The target is prebacteriocin from Enterococcus, or possibly one domain of it. Its binding site is mostly helical, with nonpolar side chains among tyrosines and lysines, and it extends onto neighboring loops.

Target sequence: MSKEKVTLMMDQLSIAYADEQVAAISELQDMLLNAAQELEKTDDTGLVAANLTGKIAIYSLGHHNQVPIAVSTLYYQIKRDAEKYKGIAITAMMVPVWGIL

The starting design is an 84-residue minibinder: NVSKETLLNIGFQIDIIEIMFAKNKGGSYSEEVLKLVDKFLESYSEEELIKETESLIKDLLNNYDVSDDIKEILEKMLEIVESA

Structure prediction before any mutation:
């Protein structure tokens, strides 16, 4: 059981949820709350990350590539878990770029 | 130079394209996510998304002086798009 990963992702979700810009956007609040609820229910960080990064991408592209910085930060933080779940390795190559940016 | 926002946006486009591929192959996404992608694609055609993503990546590779790290990432992203 990977309780450390679950605890980390729950903390990351909580930080983004508390963000002032996120609090002003009900769709993002709901998205993050639902992700936290699924994480508590399943303890499956890979599945939650895959679904949440997909939802964030859809939101961003539907809103002129504009997301609160707390949400893009969260996206970066969980993207590696999402890629591991999907069997993809792009973010491993992107870690130096995201860290610089 | 390639901005952080540009790379993030391409990443978002790649995520949608990957969900589209997974949908066709019986992928690993929740039914909720697949429905959201379907709704998004009602307003933004699949073919248009793929072509715009491919065109953007090629423009960055051919017309900008990008670092080796960024180049490697863009080439991997292009590989995903062209495998469609």
């Amino acid at each position: 059981m990977s309780k450390e990963k679950v605890t980390l992702m729950m903390d990351q979700l909580s930080i983004a949820y508390a963000d002032e810009q996120v609090a002003a956007i009900s769709e993002l609040q709901d998205m993050l709350l639902n992700a936290a609820q699924e994480l508590e229910k399943t303890d499956d960080t890979g599945l939650v990350a895959a679904n949440l990064t997909g939802k964030i991408a859809i939101y961003s592209l539907g809103h002129h590539n504009q997301v609160p910085i707390a949400v893009s930060t969260l996206y970066y933080q969980i993207k590696r878990d999402a890629e591991k779940y999907k069997g993809i390795a792009i973010t491993a190559m992107m870690v130096p770029v995201w860290g610089i940016l | 130079n390639v901005s952080k926002e540009t790379l993030l946006n391409i990443g978002f486009q790649i995520d949608i394209i990957e969900i589209m591929f997974a949908k066709n192959k019986g992928g690993s996404y929740s039914e909720e996510v697949l429905k959201l992608v379907d709704k998004f694609l009602e307003s933004y055609s699949e073919e248009e998304l793929i072509k715009e993503t491919e065109s953007l990546i090629k423009d960055l590779l051919n017309n900008y002086d990008v670092s080796d790290d960024i180049k490697e990432i863009l080439e991997k992203m292009l590989e995903i798009v062209e495998s469609a």

All structures and binding effects described here are computed, not measured. Each variant mutates the binder and is compared with the best design so far, called the template.

We begin with M77E, in helix 4, where the methionine rests against target M94. With this mutation, the binder is predicted to grip the target more tightly than the template does. E77 only grazes target I90, and binder K76 loses its contact with target M93, so the contacts do not explain the gain. M77E is carried forward.

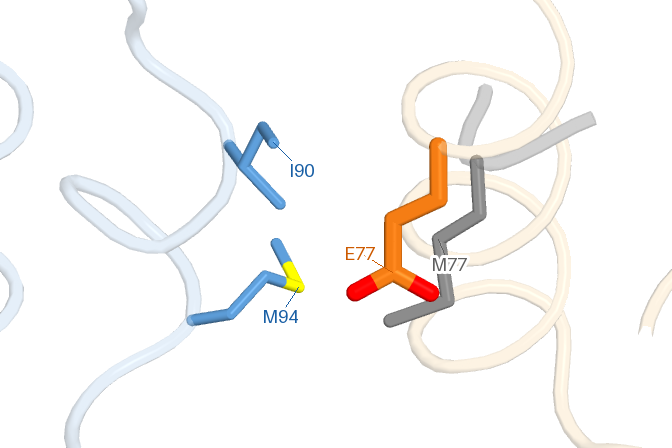
M77E beside target I90 and M94, with the old side chain gray, the new one orange and target residues blue. Dashes in these pictures mark polar contacts in a single prediction; the text counts only contacts that most of the models share.

I80A shortens a helix 4 isoleucine that lies against target I90. Predicted engagement is greatly reduced, and the binder can no longer be placed with confidence. Alanine is probably too small to cover this nonpolar spot. The template keeps I80.

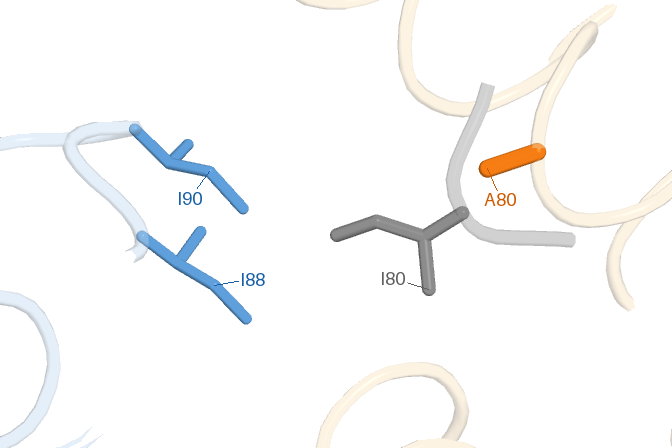
I80A, laid onto the template's pose, with target I88 and I90.

F21I/E72I changes a helix 1 phenylalanine with no lasting target contact and a helix 4 glutamate that touches target M93. Predicted affinity goes up. Neither isoleucine contacts the target consistently, so the interface offers no clear reason, and neither mutation can be credited alone. Both enter the template.

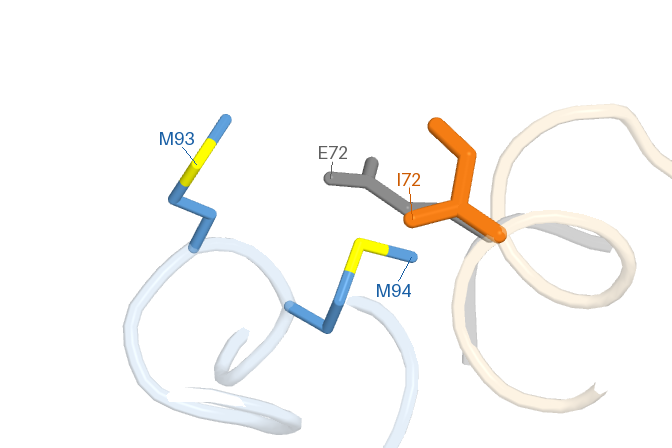
E72I with target M93 and M94.

L36F enlarges a helix 2 leucine that meets target I58. The computed verdict is much weaker binding, with no reliable placement of the binder. The rigid ring may not fit the space that leucine occupies. L36 stays.

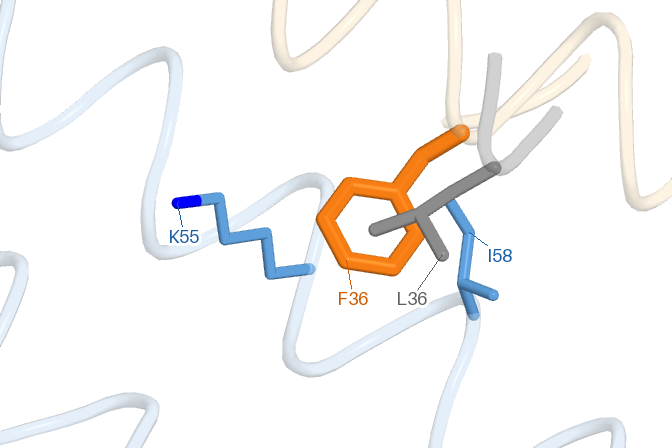
L36F with target K55 and I58.

L8F makes the same exchange in helix 1, where the leucine sits against target Y75 and Y76. The binder is expected to hold the target far more loosely. F8 retains only Y76. Binder Y29 and I73 gain contacts, but binder F12 loses target I56 and binder I16 loses target A57, suggesting that the extra bulk shifts helix 1. L8 is retained.

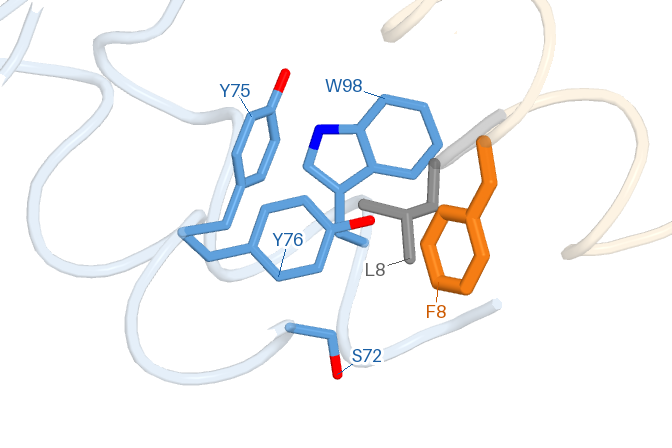
L8F with target S72, Y75, Y76 and W98.

S28G removes the side chain of a loop serine that touches target Y85 and makes a backbone hydrogen bond to it. Modelled engagement improves. The backbone bond survives, and binder K76 gains a hydrogen bond to the backbone of target A89. Glycine allows backbone angles that other residues disfavor, which may let the loop settle with less strain. S28G joins the template.

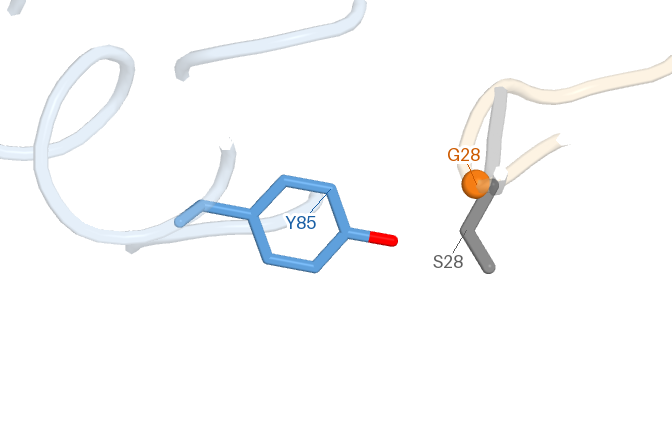
S28G with target Y85.

D15Y/F40V alters two helices. D15, in helix 1, lies against target Y75, hydrogen-bonds to it and forms salt bridges with target K79 and K86, while F40, in helix 2, touches target L61. Predicted affinity falls sharply, and no dependable bound structure emerges. Tyrosine gives up the negative charge and valine shortens the nonpolar reach, so either or both could be responsible. Neither is kept.

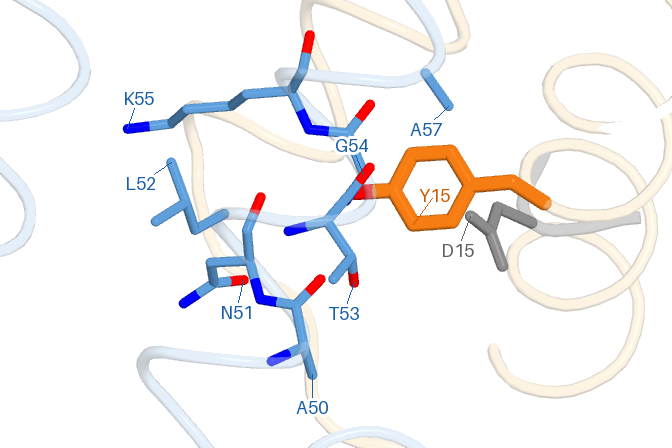
D15Y, laid onto the template's pose, with target residues including A50, T53, G54 and A57.

F12D replaces a helix 1 ring that nestles among target I56, A57, S60, L61 and Y75. The predicted verdict is greatly reduced binding, and the binder's position becomes uncertain. Aspartate probably leaves this largely nonpolar patch unfilled while bringing in a charge that is costly to bury. The template is unchanged.

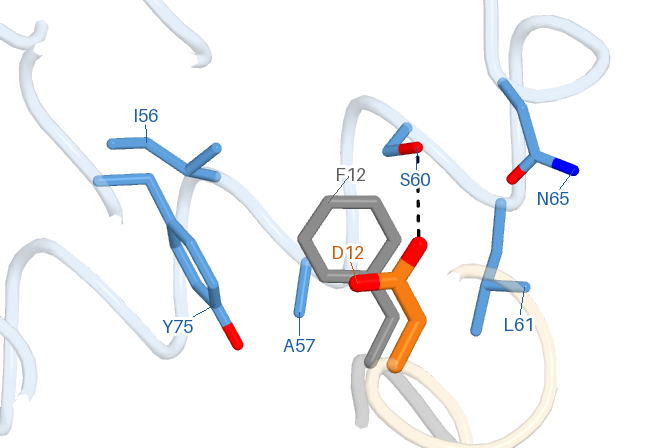
F12D with target I56, A57, S60, L61, N65 and Y75.

F12L puts leucine into the same patch. The modelled grip is looser than the template's, though the loss is smaller than with aspartate. L12 still reaches target A57, L61 and Y75, but not I56 or S60. Nonpolar character appears to do part of the job here, and the breadth of the ring the rest. F12 remains.

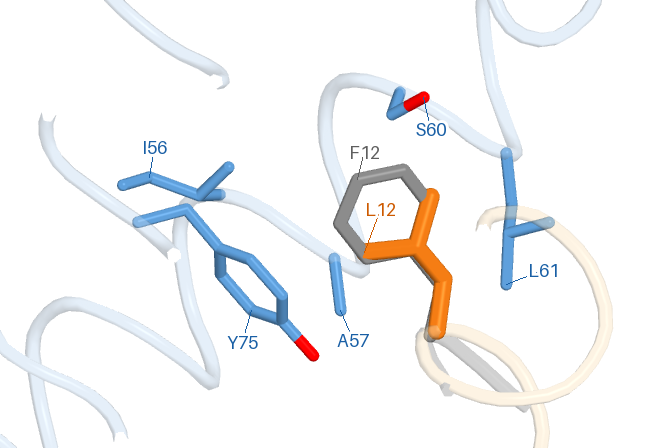
F12L with target I56, A57, S60, L61 and Y75.

K4V/D69L replaces two charged residues: K4 in helix 1 brushes target Y76, and D69 in helix 4 brushes target M93. Predicted engagement is reduced. V4 now rests on target L101 and L69 on M93, while binder K76 loses its bond to target A89. The added nonpolar contact apparently does not repay the cost, which cannot be assigned to either mutation. Both are dropped.

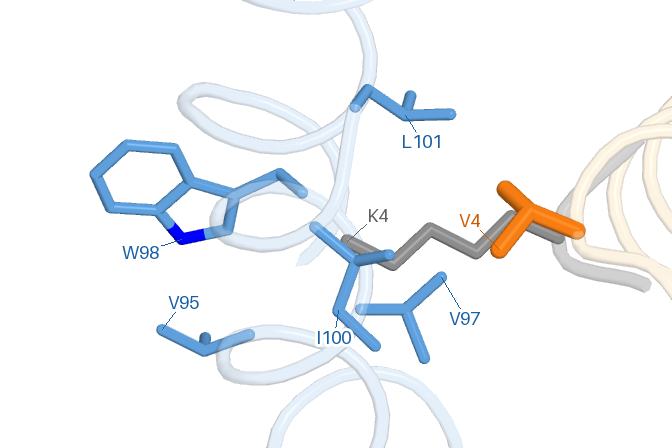
K4V with target V95, V97, W98, I100 and L101.

K4E/I19Y changes two helix 1 residues that make only glancing contact, with target Y76 and G54 respectively. Computed affinity drops steeply. E4 stays marginal, while Y19 presses on target G54 and K86 and hydrogen-bonds to the backbone of target A50. Binder S30, V37 and K76 lose contacts, and binder E18 comes near the like charge of target E83. The tyrosine may wedge the interface out of position, although K4E could also contribute. Neither is adopted.

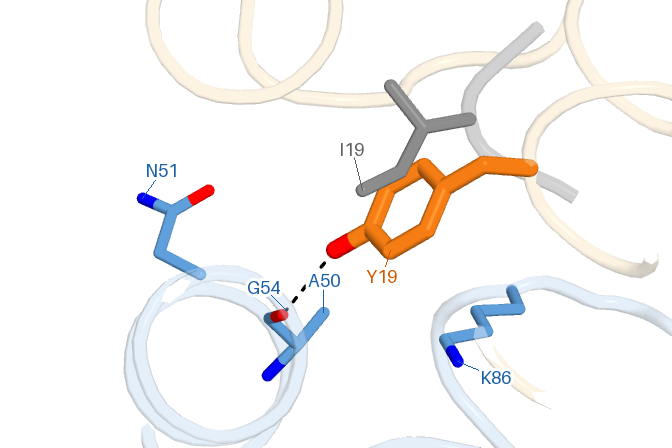
I19Y with target A50, N51, G54 and K86.

G28E returns to the loop glycine whose backbone bonds to target Y85. The verdict from the prediction is much poorer binding. That bond persists, but binder K76 and I80 both lose target I90, and K76 also loses target A89. With glycine ahead of both serine and glutamate, this loop seems to prefer a small, flexible residue. G28 stays.

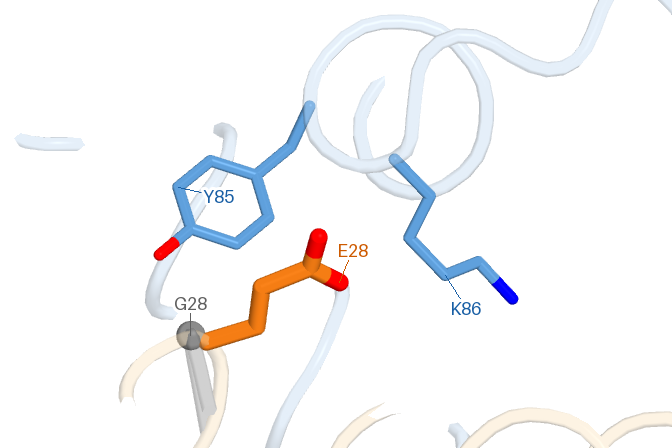
G28E with target Y85 and K86.

F40Q puts a polar amide where the helix 2 ring meets target L61. The binder is predicted to grip far more loosely. Q40 touches target I58 and L61, and binder I16 and Y29 gain contacts, but binder F12 and Q13 lose L61 and binder E18 loses target I88. The ring may help organize the packing around L61 in a way glutamine cannot. The template keeps F40.

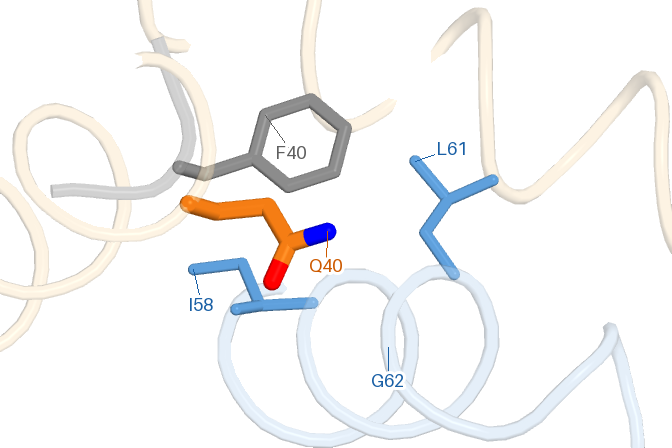
F40Q with target I58, L61 and G62.

E32Y replaces a helix 2 glutamate that lies along target K55 and forms a salt bridge with it. Modelled engagement is strongly reduced. Y32 still touches the lysine but cannot pair with its charge, the likely reason for the loss. Binder K76 also gives up its bond to target A89. E32 is retained.

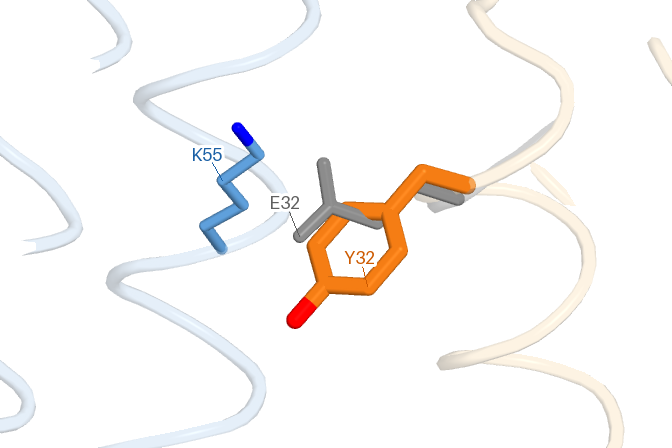
E32Y with target K55.

L34Y changes a helix 2 leucine that has no consistent contact with the target. Predicted affinity rises. The tyrosine has none either, although binder I16 now reaches target L61. Any benefit is presumably indirect, perhaps through a small adjustment of the binder's helices. L34Y is carried forward.

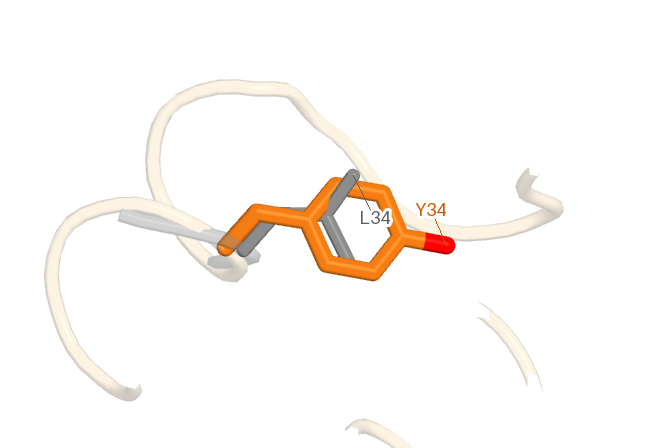
L34Y, with no target residue close enough to be drawn.

E18P replaces a helix 1 glutamate that touches target K86 and I88 and forms a salt bridge with K86. The computed verdict is far weaker binding, with no trustworthy arrangement of the complex. Proline removes the charge and lacks the backbone NH that a helix uses for hydrogen bonding, and both effects may matter. E18 remains.

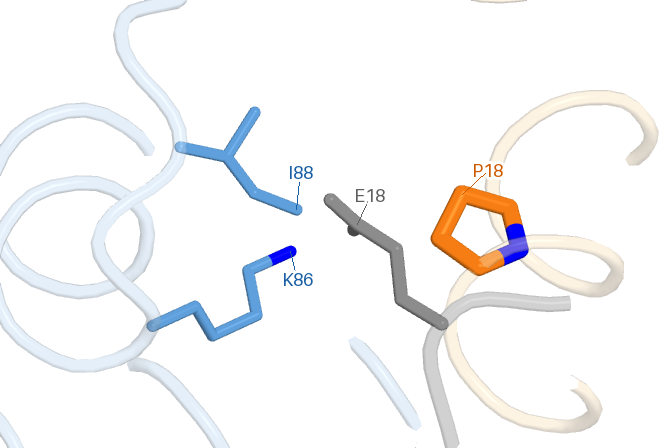
E18P with target K86 and I88.

The best design overall carries F21I/S28G/L34Y/E72I/M77E. It is predicted to bind far better than the starting design, and its interface is modelled with confidence.

Its sequence is: NVSKETLLNIGFQIDIIEIMIAKNKGGGYSEEVYKLVDKFLESYSEEELIKETESLIKDLLNNYDVSDDIKIILEKELEIVESA

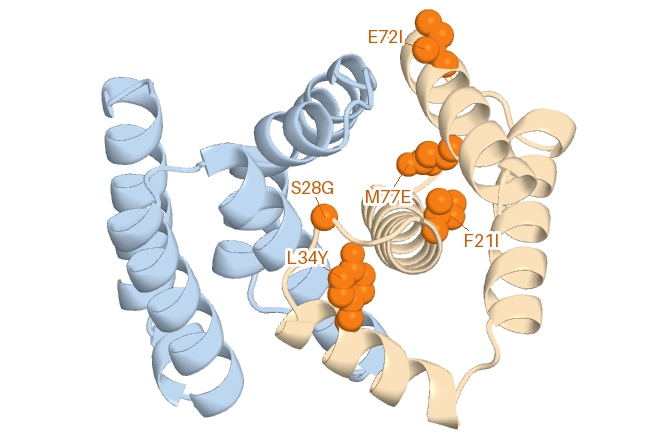
The final complex, with the target pale blue, the binder pale orange and side chains that differ from the start as orange spheres.

The predictions favor a binder with a closely fitted nonpolar center. It has an aromatic ring at position 12 for the patch around target A57, L61 and Y75, phenylalanine at 40 against target L61, and a nonpolar side chain with isoleucine's reach at 80 for target I90. Leucine suits positions 8 and 36 better than phenylalanine does.

Around that center, the predictions favor acidic side chains facing the target's lysines: binder E32 for K55, E18 for K86, and D15 for K79 and K86, although D15 is never changed alone. They also favor glycine at loop position 28, tyrosine at 34 and glutamate at 77, for reasons that seem indirect. The things to avoid are charged or polar groups in the nonpolar center, shrinking or enlarging its side chains, giving up the salt bridges, and putting proline within helix 1.